Engineer: The target is a YraN family protein from a Bacteroidota bacterium, possibly a single domain: MGPYGEALAAAYLRTQGYRLLFQNWRSGPHEIDLIAWHQGELAFIEVRTVSAHAPSPPETSIGPSKQAALHRAIQHFLQENPAYSALPARIDIVAIRLTHPPEVVLLPDAFR

The starting binder is a nanobody: EVQLVESGGGLVQAGGSLRLSCVASGILDEDYLFAWYRQPPGNERDWVATIEEGITSYADSVKGRFTVSRDNAKNTLYLQMNSLEPEDTATYYCWDPQRRIWGQGTLVTVSS

Structure prediction before any mutation:
């Protein structure tokens, strides 16, 4: 579901005042779904999708292994794009339940 | 092609003021994202301030002394720097993080 879920998240985030900088950034084993500027911070965004049959609201929790992988990807991104390394930064989660219309939950500053 | 050109740098005594300008060539919307950075001699570029849709944010080291503003009719960004200190000595850059474009920089030297 990656490209569809990411497109939904991108559209939703634009309605929330996010200015998207990178979409689907990849380098080697590293992936970051969305990177945006919002409210004075650089937001690294993980997108999660669940089926329409999943409970409402969609869960935003991320396990320790995924958190560590995302932190490594962010460090790699900043090494490759050093201009962004001095900016204040956070991690956001966008959880999408694939109903019609989609149910979207945004959790800013979800973890460090 | 968008280009950014900074001006207004120079030599100033501690306690003084300067106003830097960044002229953007091309048509820019009011919600266009810009940032000011500075690079002290022998150091990496540090974030100074960001402006998006009239929302501003500042690094702690410049809060209360520096003000960023924009004049959309002139496609120009300003950095008003008051109460300058020798530690503010740096080349100041205007940056468009979305288009990934830097200006050439303008040197500010603050003497004691």
């Amino acid at each position: 579901m990656g490209p569809y879920g990411e497109a939904l998240a991108a559209a939703y985030l634009r309605t929330q005042g996010y200015r998207l900088l990178f979409q689907n950034w990849r380098s080697g084993p590293h992936e970051i779904d969305l990177i945006a500027w919002h409210q004075g911070e650089l937001a690294f965004i993980e997108v999660r999708t669940v089926s329409a049959h999943a409970p409402s609201p969609p869960e935003t929790s991320i396990g320790p292994s995924k958190q560590a992988a995302l932190h490594r990807a962010i460090q790699h991104f900043l090494q490759e794009n050093p201009a962004y390394s001095a900016l204040p930064a956070r991690i956001d989660i966008v959880a999408i339940r694939l109903t019609h219309p989609p149910e979207v939950v945004l959790l800013p500053d979800a973890f460090r | 092609e968008v280009q950014l050109v900074e001006s207004g740098g120079g030599l100033v005594q501690a306690g003084g003021s300067l106003r830097l300008s960044c002229v953007a060539s091309g048509i820019l919307d009011e919600d266009y994202l810009f940032a000011w950075y500075r690079q002290p001699p022998g150091n990496e570029r540090d974030w100074v301030a960001t402006i998006e849709e009239g929302i501003t944010s500042y690094a702690d080291s410049v809060k209360g002394r520096f003000t960023v503003s924009r004049d959309n009719a002139k496609n120009t960004l300003y950095l008003q720097m008051n109460s300058l200190e020798p530690e503010d000595t740096a080349t100041y850059y205007c940056w468009d993080p979305q288009r990934r474009i830097w200006g050439q920089g303008t040197l500010v030297t603050v003497s004691s």

Where does it sit?

Analyst: Across the target's strand residues R19, L21, F22 and W37, helical A83 and Y84, and loop residues L87 and P88. Numbering runs sequentially along each chain, not by an antibody scheme. Every structure and binding change here is computed, not measured. The parent sequence is the best design so far, initially the starting one.

Engineer: What happens with Y32L in the binder's CDR1 and S57P in CDR2? Y32 grazes the target's R19, and S57 its G40.

Analyst: Predicted binding is reduced, and the design has no reliable pose. Such faint contacts explain little, though proline may strain the backbone.

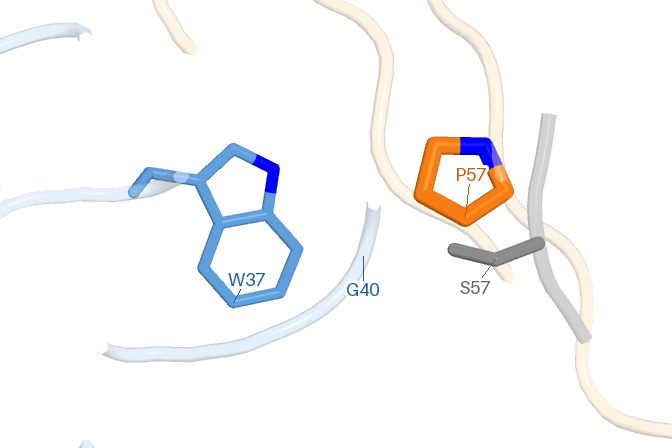
S57P near target W37 and G40, with the old side chain gray, the new one orange and target residues blue. These views use one predicted model apiece and draw its polar contacts as dashes; the discussion ignores those that don't recur across predictions.

Engineer: Consider L33T, with P97D and R100N in CDR3. L33 rests on the target's R19 and W37, and P97's backbone hydrogen-bonds to Y84. R100 bonds to L21's backbone and lies against F22.

Analyst: That is a predicted loss, with the placement uncertain. Small polar side chains may cover this largely hydrophobic surface poorly, but no edit can be singled out.

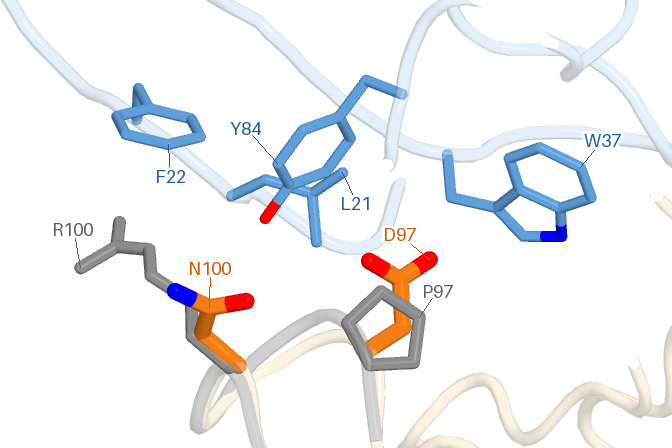
P97D and R100N, overlaid on the parent's pose, with target L21, F22, W37 and Y84.

Engineer: What about L33T with S57T, changing the residues at the target's R19 and W37 and beside G40?

Analyst: Predicted binding is reduced, leaving no trustworthy contacts to inspect. I suspect position 33, since threonine has less reach than leucine, while S57T only adds a methyl group.

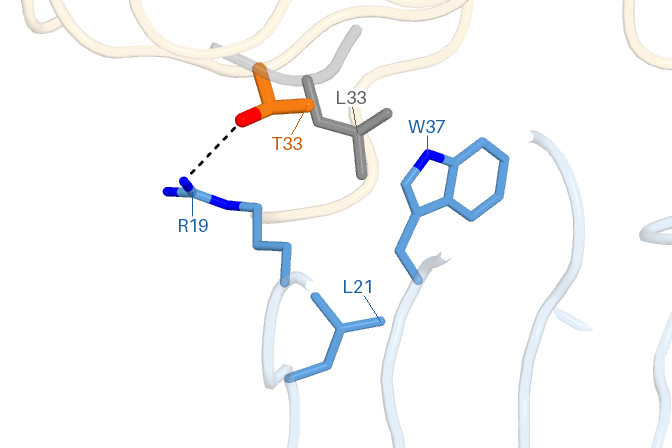
L33T with target R19, L21 and W37.

Engineer: L33N and R100S replace the leucine on the target's R19 and W37 and the arginine on L21 and F22. How does that design fare?

Analyst: It shows a predicted loss and no settled pose. Asparagine is polar, and serine probably cannot span the gap that arginine bridges.

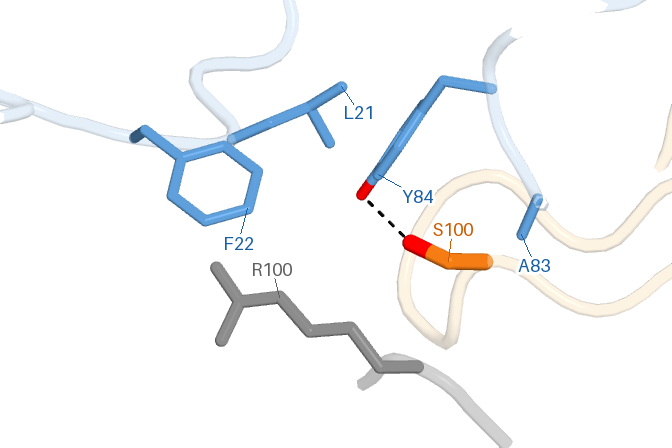
R100S with target L21, F22, A83 and Y84.

Engineer: Take L33R, E53Q and S57Y. L33 contacts the target's R19 and W37, CDR2's E53 forms a salt bridge with R19, and S57 skims G40.

Analyst: Predicted binding is reduced, and the docking is doubtful. Arginine at 33 would press a positive charge against R19, although the bulky tyrosine could also matter.

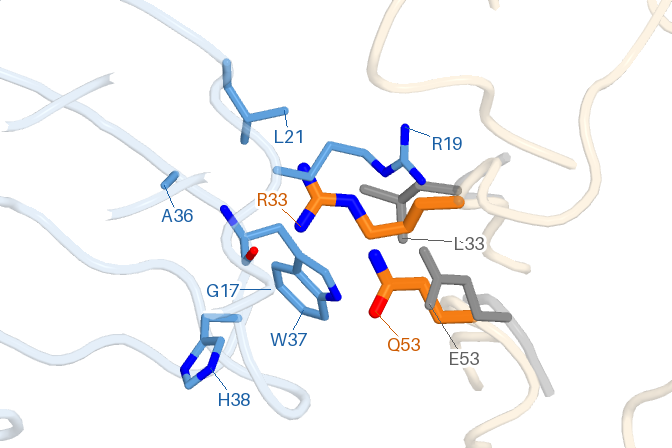
L33R and E53Q, overlaid on the parent's pose, with target residues including R19, L21 and W37.

Engineer: And P97I with Q98Y? P97's backbone bonds to the target's Y84, while Q98 hydrogen-bonds to R19 and leans on R19 and L21.

Analyst: Predicted binding is essentially unchanged, so the parent sequence stays. The pose is too uncertain to show why. Perhaps these positions tolerate hydrophobic bulk, or the edits offset each other.

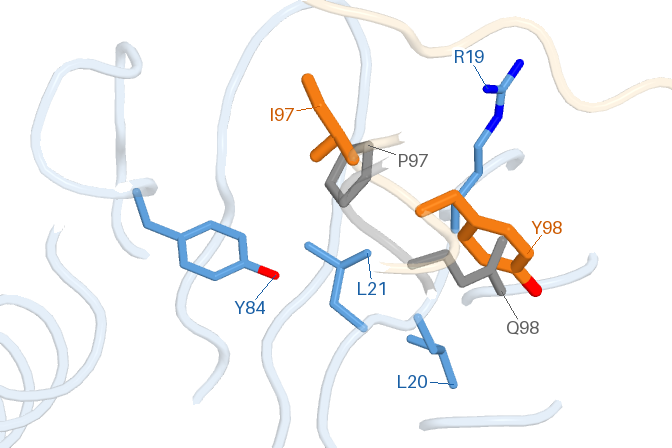
Q98Y and P97I with target R19, L20, L21 and Y84.

Engineer: W95E and P97S both sit in CDR3. W95 covers the target's A83 and Y84, and P97 makes its backbone bond to Y84. What follows?

Analyst: A predicted loss, without a dependable pose. A carboxylate is costly to bury against a methyl group and an aromatic ring, and serine may loosen the loop.

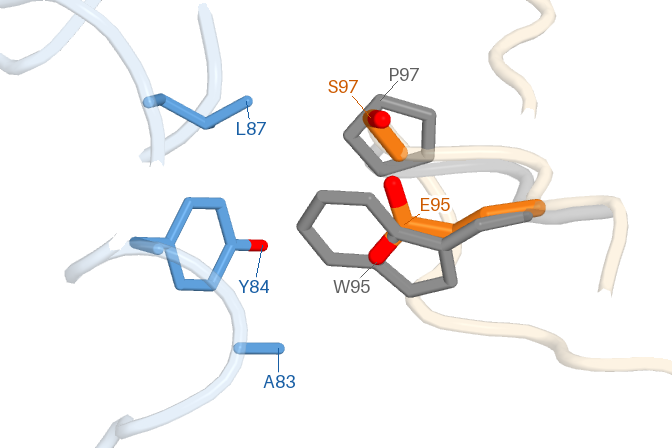
P97S and W95E, overlaid on the parent's pose, with target A83, Y84 and L87.

Engineer: Suppose the edits are L33Q, at the target's R19 and W37, and W95L, at A83 and Y84.

Analyst: Predicted binding is reduced, and the binder's position is unresolved. Leucine keeps 95 hydrophobic but lacks the broad ring, while glutamine makes 33 polar. Either could be responsible.

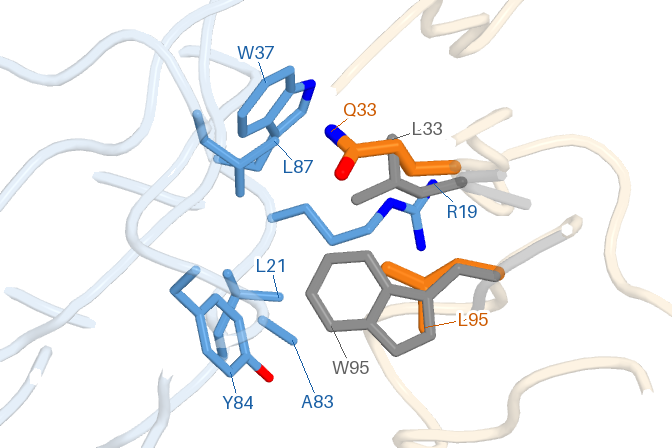
L33Q and W95L, overlaid on the parent's pose, with target residues including R19, W37, A83 and Y84.

Engineer: How about Y32V and T50S? Y32 only brushes the target's R19, and CDR2's T50 sits against W37.

Analyst: The pair brings a predicted loss and no clear binding mode. Serine lacks a methyl group that may touch W37, and Y32 might help shape CDR1.

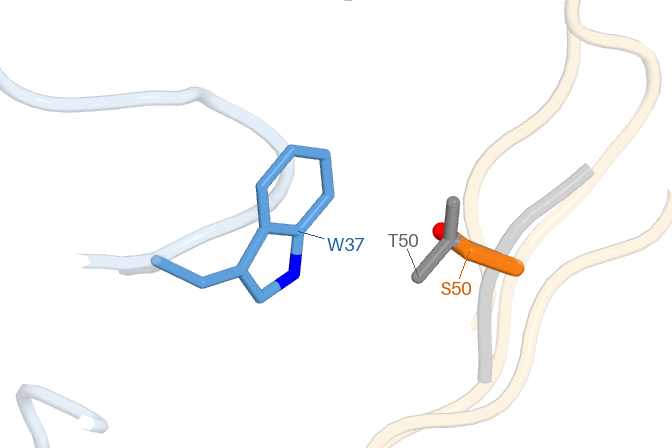
T50S, overlaid on the parent's pose, with target W37.

Engineer: Now S57T, Q98E and R100E. S57 borders the target's G40, Q98 meets R19 and L21, and R100 meets L21 and F22.

Analyst: Predicted binding is reduced, with no credible pose. Glutamate might seem suited to R19, but it cannot donate a hydrogen bond as R100 presumably does to L21's backbone.

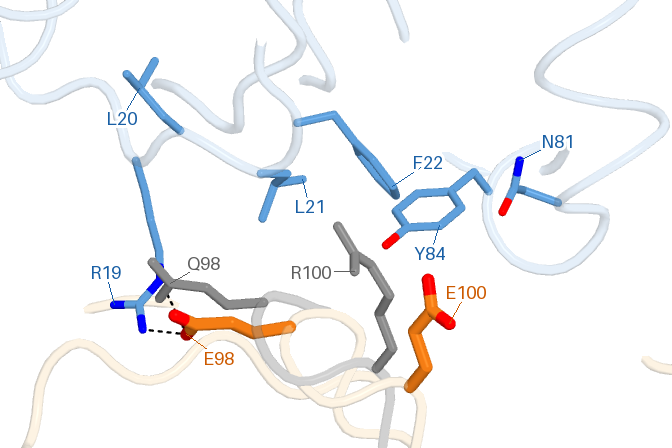
Q98E and R100E with target residues including R19, L21 and F22.

Engineer: What do Y32E, L33G and T50K do? Y32 lightly touches the target's R19, L33 lies on R19 and W37, and T50 on W37.

Analyst: Together they give a predicted loss, and the arrangement is uncertain. Glycine removes a side chain and lysine adds a long, charged one, plausibly spoiling the fit around W37.

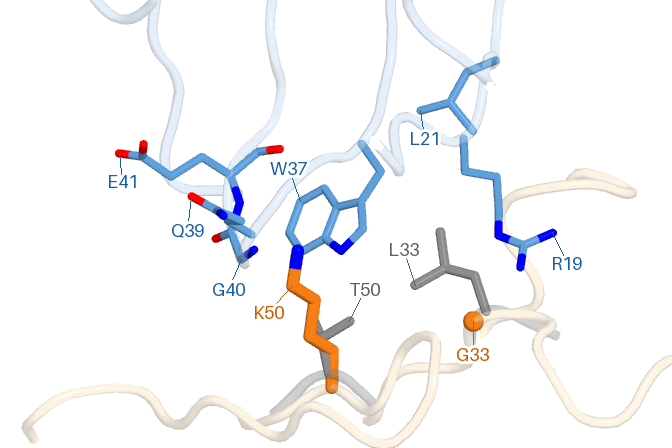
T50K and L33G, overlaid on the parent's pose, with target residues including R19, W37 and Q39.

Engineer: Then L33M, Q98S and R100S, whose original residues together cover the target's R19, L21, F22 and W37?

Analyst: Predicted binding is reduced, and no pose is convincing. Methionine resembles leucine, so the serines are likelier causes, being short for reaching the target's strand.

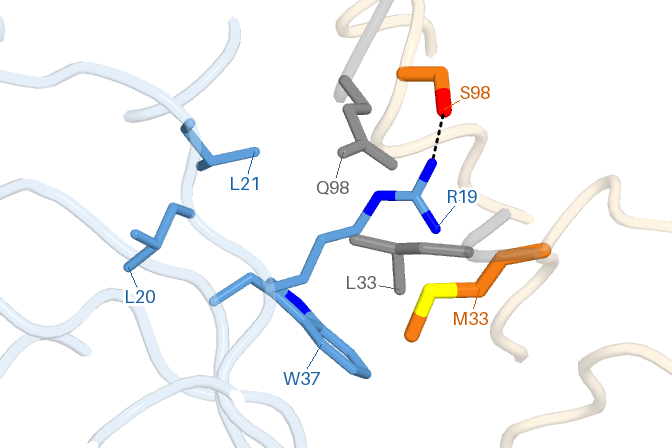
L33M and Q98S with target R19, L20, L21 and W37.

Engineer: Take S57T, W95Y and P97L. S57 grazes the target's G40, W95 lies on A83 and Y84, and P97's backbone bonds to Y84.

Analyst: Predicted binding is greatly improved, and this design becomes the parent sequence. Y95 keeps both contacts and adds a hydrogen bond to Y84. L97 keeps the backbone bond and also nestles against Y84, while T57 settles on G40. Elsewhere, the binder's Y37 gains contact with A83, E52 hydrogen-bonds to W37, and E53 loses its salt bridge to R19. Fuller enclosure of Y84 is the likely reason, especially as S57T appears in two predicted losses, but no edit is isolated.

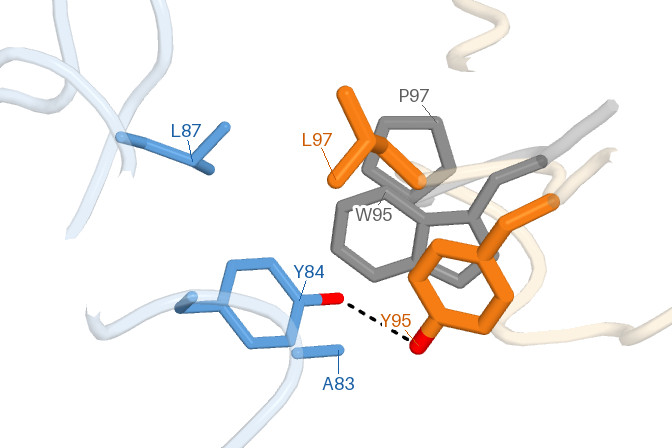
W95Y and P97L with target A83, Y84 and L87.

Engineer: On that parent sequence, what about L33Y, Y95M and R100L? L33 touches the target's R19 and W37, Y95 holds A83 and Y84, and R100 holds L21 and F22.

Analyst: The predicted loss is large, and the binder takes a different pose. Y33 keeps both contacts and hydrogen-bonds to W37, but M95 moves to L87 and L100 to A83 and Y84. The side-chain hydrogen bonds from 95 and 100 are gone, which may explain the shift.

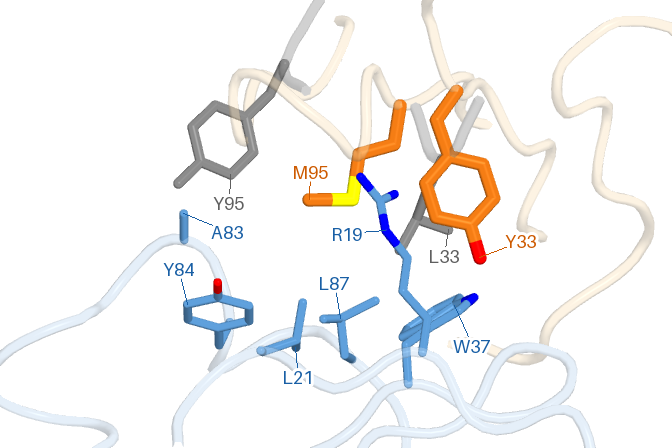
L33Y and Y95M with target residues including R19, W37, Y84 and L87.

Engineer: And D29S in CDR1 with E53R? Neither old residue has a lasting target contact in the parent sequence.

Analyst: Predicted binding is improved, so both edits join the parent sequence. S29 still makes no steady contact, and R53 sits near the target's R19, where like charges should repel. The edited residues' contacts do not explain the gain. It may be indirect: L33 now reaches L21, and E52 rests on R19 and W37, though it loses its hydrogen bond to W37.

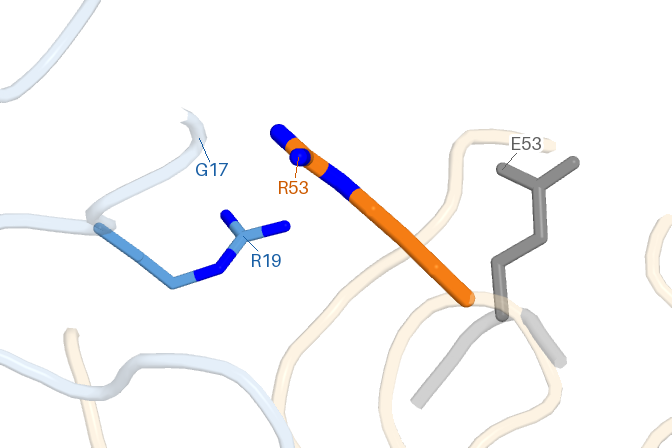
E53R with target G17 and R19.

Engineer: What of E30D, E52D and R100W? CDR1's E30 has no steady contact. E52 lies on the target's R19 and W37 and forms a salt bridge with R19, while R100 engages L21's backbone and F22.

Analyst: Predicted binding is reduced, despite new contacts. D30's backbone bonds to R19, D52 keeps E52's interactions, and R53 now presses on R19. W100 stays on F22 and hydrogen-bonds to Y84, but the bond to L21's backbone disappears, as does L33's contact with L21. That looser hold on L21 is a plausible cause.

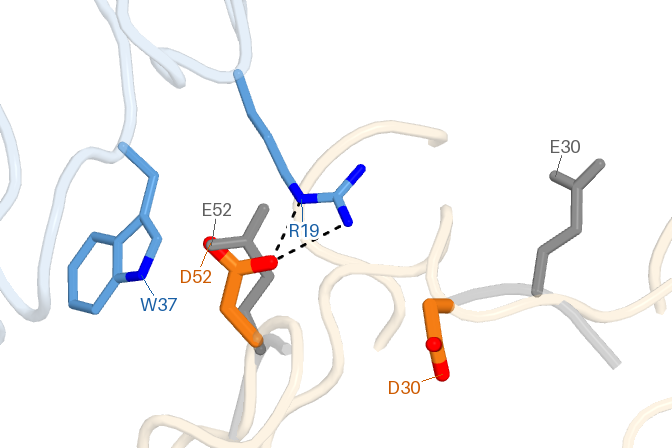
E52D and E30D with target R19 and W37.

Engineer: Which design is best overall?

Analyst: The one carrying D29S, E53R, S57T, W95Y and P97L. Its predicted binding is greatly improved over the start, with moderate confidence in the interface: EVQLVESGGGLVQAGGSLRLSCVASGILSEDYLFAWYRQPPGNERDWVATIERGITTYADSVKGRFTVSRDNAKNTLYLQMNSLEPEDTATYYCYDLQRRIWGQGTLVTVSS

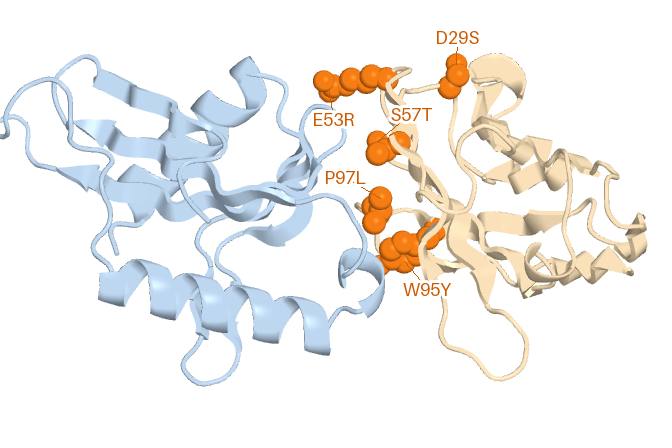
The whole final complex, with the target pale blue, the binder pale orange and side chains that differ from the start as orange spheres.

Engineer: So what does this target want from a binder?

Analyst: The predictions favor enclosing the target's Y84 with a hydrogen-bonding aromatic at binder position 95 and a hydrophobic side chain at 97. They favor a long hydrogen-bond donor at 100 for L21's backbone, and leucine at 33 across R19, L21 and W37. The target's R19 pairs with an acid at 52 and hydrogen-bonds to Q98 and D31's backbone, but needs no acid at 53.

Around these, the binder's T50 meets W37, and T57 ends up against P88. Its framework residues Y37 and W102 cover A83, while W47 covers A86, L87 and P88.

The predictions argue against small or charged residues at 33, non-aromatic ones at 95, and giving up R100. Every design changes several residues, so these preferences are inferred from combinations.